# Designing an antibody Fv against a TonB family C-terminal domain

The target was a TonB family C-terminal domain from Moraxellaceae.

Target sequence: MAAGYLENFRRHVERIANQYYPSEARRNNIMGDVRLMVVISPDGYVKAIRLLESSGSAILDEAAKQSVRQSAPYGHFDEEMGELSELRIIRTWRYSDKIEVTN

Starting Fv, numbered sequentially along each chain: VH: QVQLQESGPGLVKPSETLSVTCTVSGGSISGGYYILGWIRQPPGKGLEWIGSIDHFGFTDYNPSLKSRVTISVDTSKNQFSLKLSSVTAADTAVYYCARRHLKQLGPGVLASRNGSFHWGQGTLVTVSS VL: DIQMTQSPSTLSASVGDSVTITCRASQSVYTILAWYQQKPGKAPKLLIYKASSLQSGVPSRFSGSGSGTEFTLTISSLQPDDFATYYCQQSYSEPDTFGQGTKLEIK

Backbone model:
Amino acid sequence: MAAGYLENFRRHVERIANQYYPSEARRNNIMGDVRLMVVISPDGYVKAIRLLESSGSAILDEAAKQSVRQSAPYGHFDEEMGELSELRIIRTWRYSDKIEVTN
Amino acid sequence: QVQLQESGPGLVKPSETLSVTCTVSGGSISGGYYILGWIRQPPGKGLEWIGSIDHFGFTDYNPSLKSRVTISVDTSKNQFSLKLSSVTAADTAVYYCARRHLKQLGPGVLASRNGSFHWGQGTLVTVSS
Amino acid sequence: DIQMTQSPSTLSASVGDSVTITCRASQSVYTILAWYQQKPGKAPKLLIYKASSLQSGVPSRFSGSGSGTEFTLTISSLQPDDFATYYCQQSYSEPDTFGQGTKLEIK
């Protein structure tokens, strides 16, 4: 259940994040991992973004959160997800020479 | 199957801290995925959401109460608690605890089902001299 | 905060009647709206979730509709057990908020 929705979420957020890589982070070689929990409503809107693990950089932490906001809305839940009132997605934004969003 | 039972002081004096505890039976909160919440209802009036805490410890409080509210969990006692400081007569209410189970759909993915919220029976707390 | 306004505050009806209770949100809550029934001295009981989905064990004479800012709970063919107070609740945006309630009384 939800596998297609989750993969679409990951791909979309990763694409947006790479589109808006913070210039200050790139210039100063600021790298790290940001782990977020994203809470999504059935209509695809973001209810909450919770920082589970900071990268140690406020620039990267905020950039990861902004990639989630800028990617919203994520579309309605699929029919197989019809009983769900919310989805909580925990992923890692890895900031290096590119941005990867992984489990 | 999971049951919630509130336990409170009955009477609290103005300016003191109101404390209510919810005991969970028929299941454990240790190692689980959940949202635990508090709702209150002044006598003869409507329902007011107070706040919640999840299994990571993230809290969400009603802004009108936020400066006075603390929600905490004691997994060893299978309990969670509400503290409301600096009470007045306006805080007289029936206090309900509630629990929403979060189902794990996969690694790093949790979901809440509509209608999964389970309420306790409520306990009256009166704030009076 | 999203304010939820119910109407009417009190509704008188007879067994066998059909009644409609409305709930208006101060801004869109999409379909993230629930209806509860409460009897004196009891905790609220969930009737409808996601605006129109019937909770398991709730009689089919209860139905919900609406999205965005306007929602209705309809109770067809009222039974004696249906005389209670009804609340809507949004959980789209924190804090969760409830309507002020509608008391359904025997005429």

All structures and binding effects here were predicted from computer models of the interface, not measured.

## CDR-H3 and the light chain near target E83

Trial 1 made heavy-chain N114Y and light-chain E94M. N114, in CDR-H3, had a backbone hydrogen bond with target E83 and lay against S85; E94, in CDR-L3, had no lasting target contact. The pair was predicted to make the binder more potent than the starting design. Y114 kept the bond and spread across target E83, L84 and S85, while M94 stayed clear. The ring's broader surface was the likelier cause, though the edits were not separated. Both were carried forward into the baseline, the best design so far.

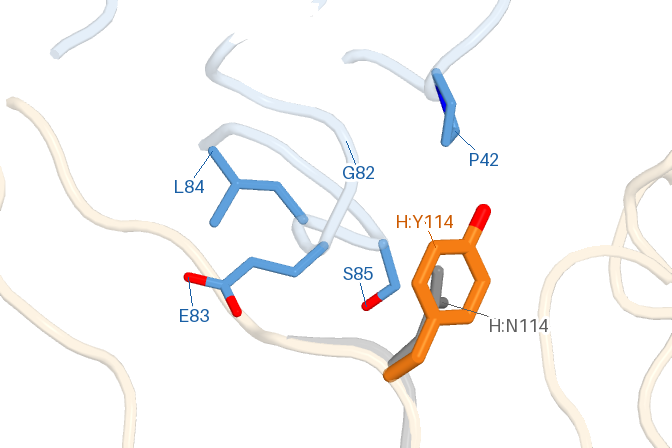
Heavy-chain N114Y is shown near target E83, L84 and S85, with the old side chain gray, the new one orange and target residues blue. These views use one predicted model apiece and draw its polar contacts as dashes; the description keeps to bonds found in a majority of the models.

Trial 2 combined light-chain I32R and Y49T. I32, in CDR-L1, rested on target P42, and framework Y49 made no regular contact. The variant was classed as lowering predicted affinity. R32 reached target F77, G82 and the backbone of M81 and L84, but heavy-chain D60 lost its salt bridge to target R50. The long arginine may have shifted the Fv, making local gains at a cost elsewhere. The baseline stayed.

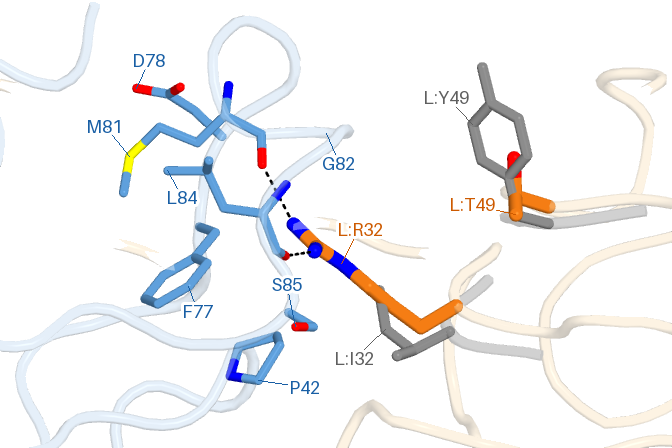
Light-chain I32R and Y49T are shown with target P42, F77, M81, G82 and L84, the old binder laid onto the new pose.

## CDR-H2 and the length of CDR-H3

Trial 3 made heavy-chain F56L and S112A. F56, in CDR-H2, covered target M37, L52 and I90. S112, in CDR-H3, bonded through its backbone to target S85 and E86, and through its hydroxyl to S85. In the model, the variant bound neither more strongly nor more weakly than the baseline, and it was not kept. L56 retained only M37, and A112 kept the backbone bonds. A smaller hydrophobe at 56 and the loss of the hydroxyl at 112 both seemed tolerable.

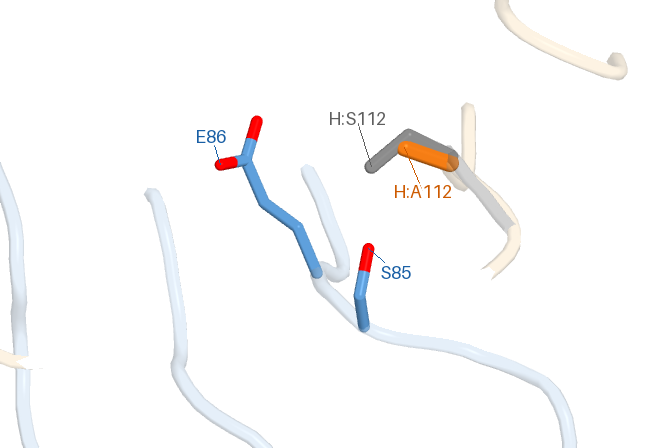
Heavy-chain S112A is shown beside target S85 and E86.

Trial 4 paired heavy-chain Y114F with light-chain Y92T. Y114 lay across target E83 to S85, and Y92, in CDR-L3, leaned on target D43. The edits were predicted to leave the binder about equally potent, so the baseline stood. F114 preserved the tyrosine's contacts and added target P42, while T92 only brushed D43 and K47. This suggested that the ring at 114 mattered more than its hydroxyl.

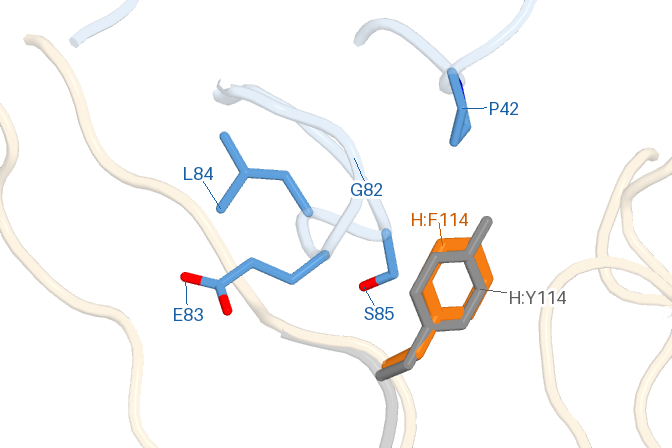
Heavy-chain Y114F is shown with target P42, E83, L84 and S85.

Trial 5 made heavy-chain P107E and F117R with light-chain S91D. In CDR-H3, P107 grazed target R91 and N103; neither F117 nor S91, in CDR-L3, held a consistent contact. The variant was classed as preserving predicted affinity and was set aside. E107 remained peripheral and R117 stayed off the target. D91 formed a salt bridge and a backbone hydrogen bond with target K47, perhaps without net gain because exposed charges already interact well with water.

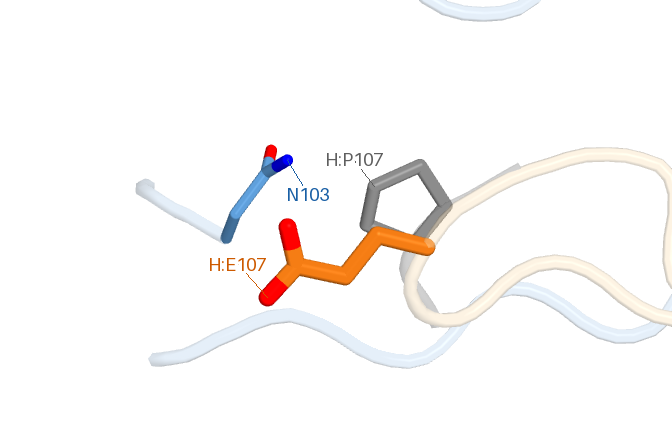
Heavy-chain P107E is shown near target N103.

Trial 6 introduced heavy-chain F56K and Y114R, replacing the ring over target M37, L52 and I90 and the ring over E83 to S85. Built from the baseline, this variant was modelled as a much weaker binder and was dropped. K56 merely skimmed I90. R114 added hydrogen bonds to the backbone of target G82 and L84 but left S85, and light-chain K50 lost its own bond to G82. Lysine probably suited the hydrophobic patch poorly, though the arginine may have shared the blame.

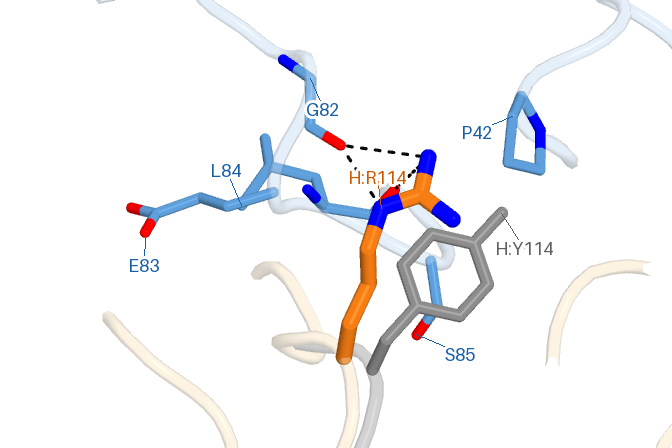
Heavy-chain Y114R is shown with target G82, E83, L84 and S85.

Trial 7 made heavy-chain F58I and R113L. F58, in CDR-H2, sat against target M37, R50 and L52, while R113, in CDR-H3, lay along target E83 and formed a salt bridge with it. The pair was predicted to make the binder less potent than the baseline and was discarded. I58 no longer reached M37, and L113 touched E83 without matching its charge. Either loss could have explained the decline.

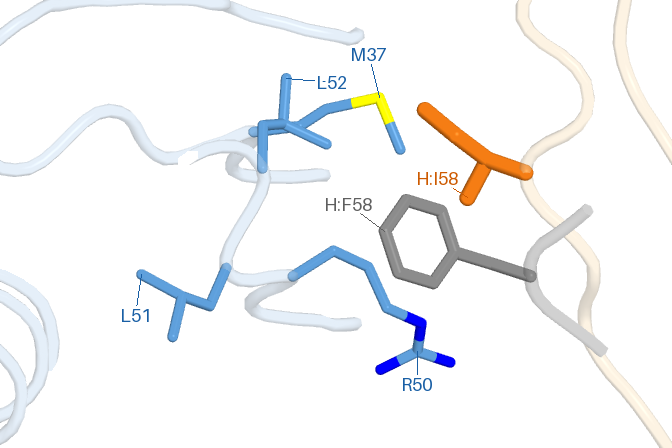
Heavy-chain F58I is shown against target M37, R50, L51 and L52.

Trial 8 made heavy-chain F58V, P107A and R113G, revisiting the ring on target M37, R50 and L52, the proline near R91 and the partner of E83. The variant was classed as sharply lowering predicted affinity, and the baseline remained. V58 held only R50, and A107 stayed marginal. G113 bonded through its backbone to target S85 but gave up E83, and heavy-chain Y114 lost its backbone bond there too. Together with trial 7, this suggested that shrinking 58 stripped away hydrophobic cover, while glycine may have loosened the loop.

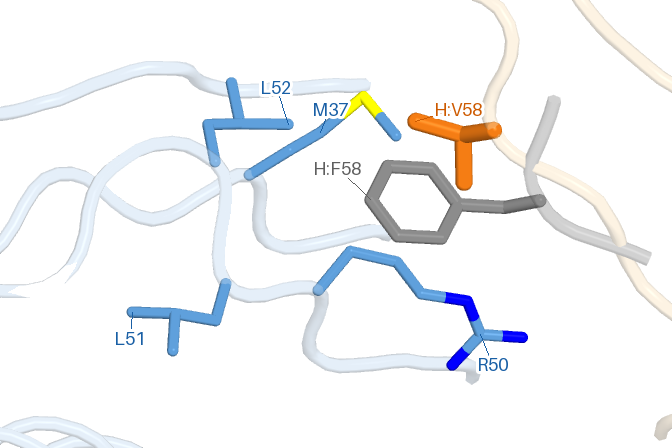
Heavy-chain F58V is shown with target M37, R50, L51 and L52.

Trial 9 combined heavy-chain L105K and Y114L, both in CDR-H3. L105 touched target M1, and Y114 spanned E83 to S85. Compared with its parent baseline, the variant was the weaker binder in the model and was not retained. K105 made only glancing contact with target M1 and L84. L114 engaged S85 alone, and heavy-chain R113 lost its salt bridge to E83. Hydrophobicity alone was probably not enough at 114, where a flat ring may have steadied the loop.

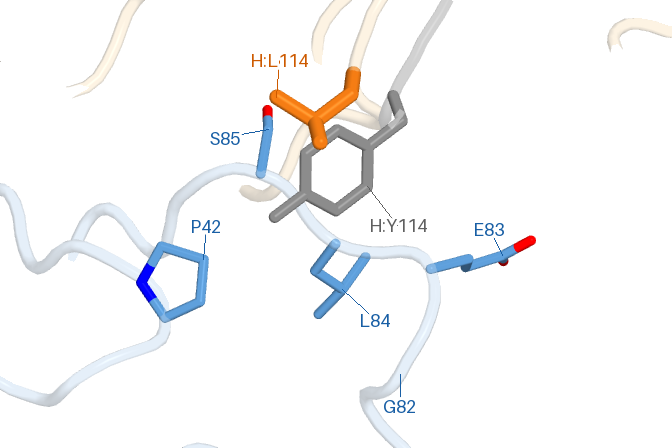
Heavy-chain Y114L is shown near target E83, L84 and S85.

## The target strand around R88

Trial 10 made heavy-chain D54T, G108S and A111V. D54, in CDR-H2, formed a salt bridge with target R88. In CDR-H3, G108 paired with the backbone of target I90 and A111 rested on L84. The edits were predicted to make the binder far less potent and were dropped. T54 hardly reached R88. S108 and V111 kept their partners, but heavy-chain S112 lost its backbone bond with target E86. The missing salt bridge was a likely cause, although added bulk could also have disturbed the backbone pairing.

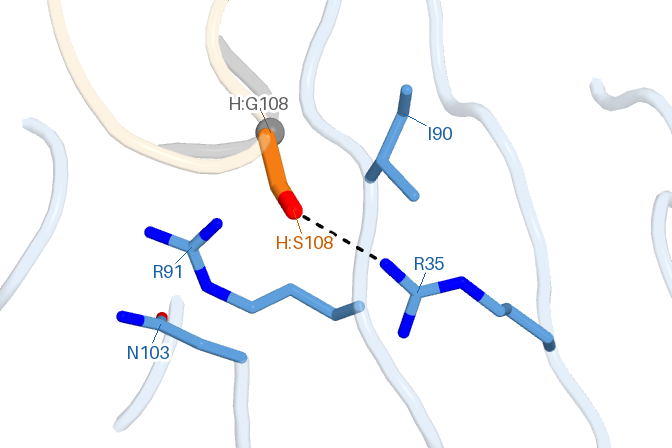
Heavy-chain G108S is shown near target R35, I90, R91 and N103.

Trial 11 paired heavy-chain P107Y and L110E. P107 lay loosely by target R91 and N103, and L110, also in CDR-H3, paired with the backbone of target R88. The variant was classed as preserving predicted affinity, leaving the baseline in place. Y107 made a backbone hydrogen bond to R91. E110 kept the pairing and added a salt bridge to R88, but heavy-chain I35 lost contact with that arginine. With heavy-chain D54 already serving R88, another acid may have had little to add.

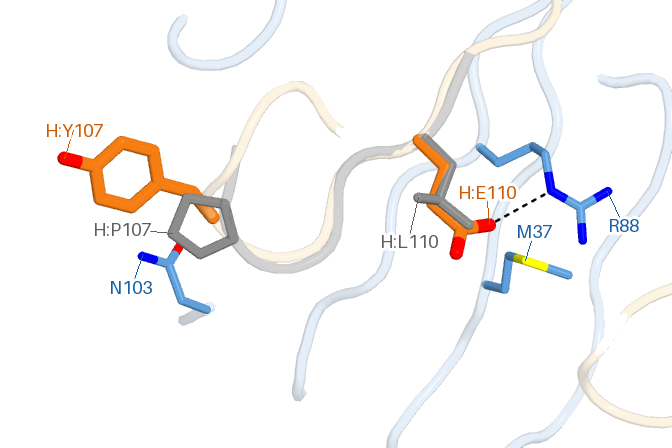
Heavy-chain L110E and P107Y are shown with target M37, R88 and N103.

Trial 12 made heavy-chain D54K and L105Y, changing the residues that met target R88 and M1, respectively. Relative to the baseline, the result was modelled as a much weaker binder and was set aside. K54 placed a positive charge beside R88, and Y105 moved from M1 to target L84. Heavy-chain F56 also lost target L52, and F58 lost R50. Repulsion from R88 probably unsettled CDR-H2, consistent with the loss of the acid in trial 10.

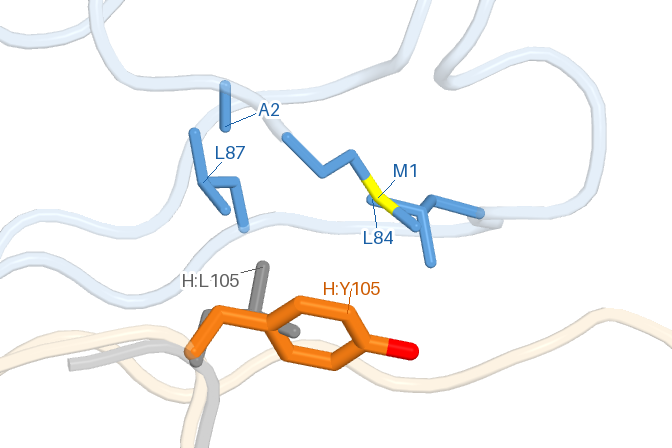
Heavy-chain L105Y is shown with target M1, A2, L84 and L87.

Trial 13 combined heavy-chain G31N, P107D and S112A. G31, in CDR-H1, had no lasting contact, P107 skirted target R91 and N103, and S112 bonded to S85 and E86. The edits were predicted to leave potency about the same and were not carried forward. N31 stayed clear, D107 made a backbone bond to R91, and A112 again lost only the hydroxyl's bond. Position 112 appeared to work mainly through its backbone.

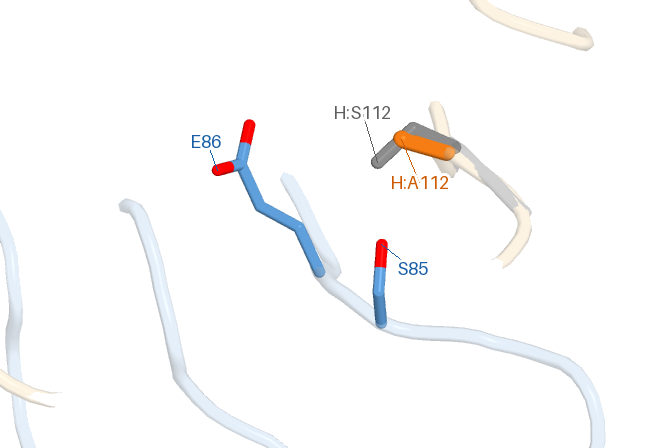
Heavy-chain S112A is shown next to target S85 and E86.

Trial 14 made heavy-chain L110T and light-chain Y49Q. L110 paired with the backbone of target R88, while Y49 had no regular target partner. The variant was classed as lowering predicted affinity, so the baseline held. T110 kept the pairing and Q49 stayed off the target. Heavy-chain S112 lost its hydroxyl bond to target S85, but that loss had been tolerated before, so the contacts explained little. Y49 had also been replaced in trial 2, hinting that it might support the binding loops indirectly.

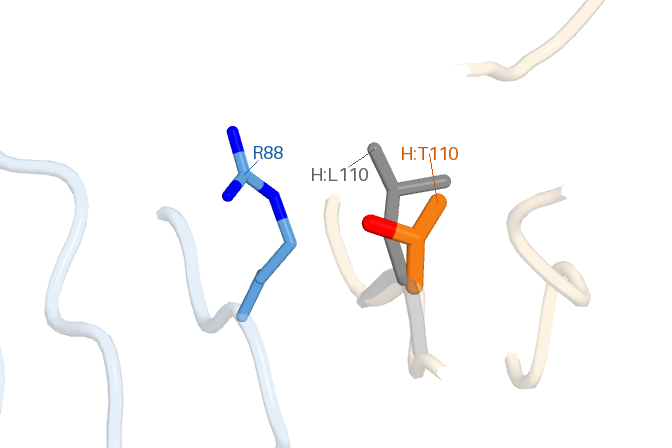
Heavy-chain L110T is shown beside target R88.

## The light-chain loops and the heavy-chain contacts

Trial 15 made heavy-chain S112A with light-chain I32Q and S91D. S112 bonded to target S85 and E86, I32 rested on P42, and S91 had no consistent contact. Built from the baseline, this variant was the stronger binder in the model, and all its edits entered the new baseline. A112 kept the backbone bonds, Q32 stayed on P42, and D91 made a backbone bond to target K47. Light-chain Y30 gained contact with target P42 and D43 and a hydrogen bond to H76. S112A and S91D had appeared in neutral variants, so I32Q or the combination may have seated CDR-L1 better.

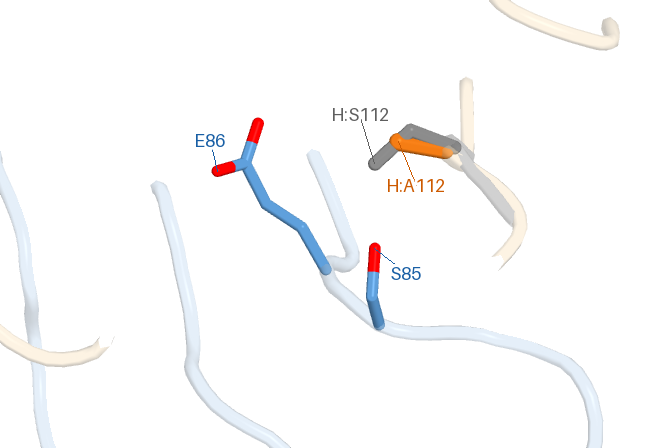
Heavy-chain S112A is shown alongside target S85 and E86.

Trial 16 made heavy-chain I35V, D54E and L105I. I35, in CDR-H1, lay against target R88, D54 formed a salt bridge with it, and L105 touched M1. The edits were predicted to leave the binder about as potent as the new baseline and were not kept. V35 and I105 made only faint contacts, and heavy-chain F58 lost target M37, but E54 bridged to both target R88 and R50. Unlike threonine or lysine, glutamate preserved the negative charge, which probably mattered more than side-chain length.

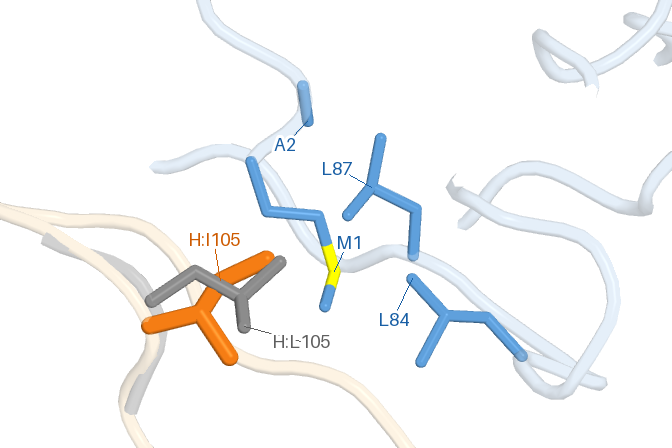
Heavy-chain L105I is shown near target M1, A2, L84 and L87.

Trial 17 made heavy-chain V109W, R113K and Y114K, all in CDR-H3. V109 touched target L6, R113 formed a salt bridge with E83, and Y114 covered E83 to S85. The variant was classed as greatly lowering predicted affinity and was discarded. W109 added target A2 and A3, K113 kept the salt bridge, and K114 kept the tyrosine's partners while bonding to the backbone of G82. However, light-chain Y30 lost target P42 and H76. The bulky tryptophan or the missing ring at 114 may have shifted the pose enough to detach it.

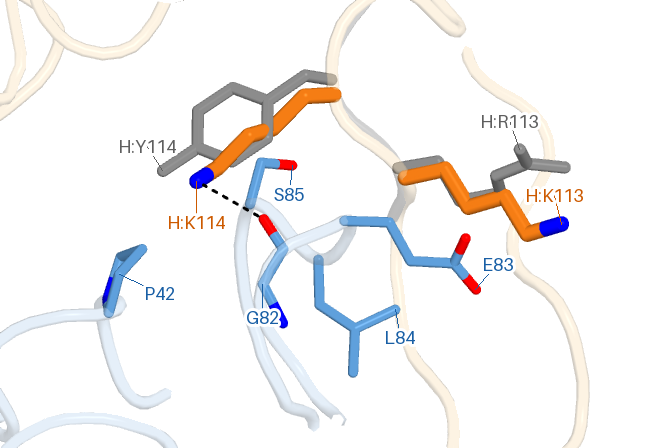
Heavy-chain Y114K and R113K are shown with target P42, G82, E83, L84 and S85.

## The whole interface

The best design overall came from trial 15. It carried heavy-chain S112A and N114Y with light-chain I32Q, S91D and E94M, and was predicted to bind better than the start, with a confidently modelled interface.

Final sequence: VH: QVQLQESGPGLVKPSETLSVTCTVSGGSISGGYYILGWIRQPPGKGLEWIGSIDHFGFTDYNPSLKSRVTISVDTSKNQFSLKLSSVTAADTAVYYCARRHLKQLGPGVLAARYGSFHWGQGTLVTVSS VL: DIQMTQSPSTLSASVGDSVTITCRASQSVYTQLAWYQQKPGKAPKLLIYKASSLQSGVPSRFSGSGSGTEFTLTISSLQPDDFATYYCQQDYSMPDTFGQGTKLEIK

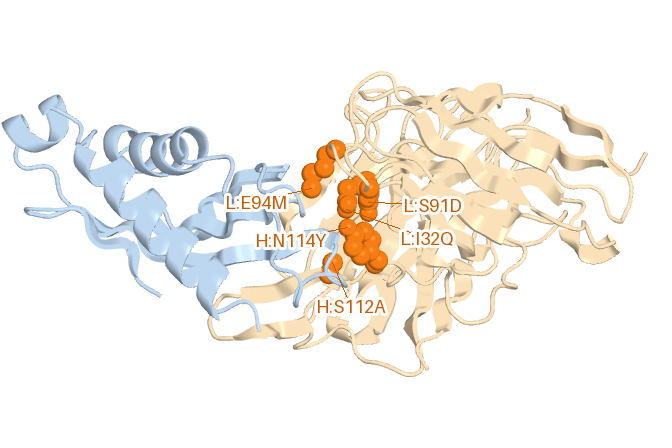
The final complex is shown with the target pale blue, the binder pale orange and the side chains that differ from the start as orange spheres.

Because edits came in groups, the preferences at individual positions remained inferences. The predictions favored a CDR-H3 whose backbone, at heavy-chain 108, 110, 112 and 114, paired with the target from I90 back to E83. Along it, they favored an aromatic ring at 114, arginine at 113 facing target E83, and alanine or serine at 112. Position 107 tolerated varied side chains.

In CDR-H2, the predictions favored aspartate or glutamate at heavy-chain 54 for target R88, and hydrophobic cover for target M37, L52 and I90: phenylalanine at 58, and phenylalanine or leucine at 56. On the light chain, they favored Y30 against target P42, D43 and H76, accompanied by Q32 and by D91 near target K47.

The predictions disfavored variants that removed or reversed the charge at heavy-chain 54, put lysine at 56, shrank 58 while replacing R113, or exchanged the ring at 114 for leucine or a basic residue. Variants with arginine at light-chain 32 or without light-chain Y49 also fared worse. Extra hydrogen bonds and salt bridges did not reliably raise predicted affinity, especially when established contacts gave way elsewhere.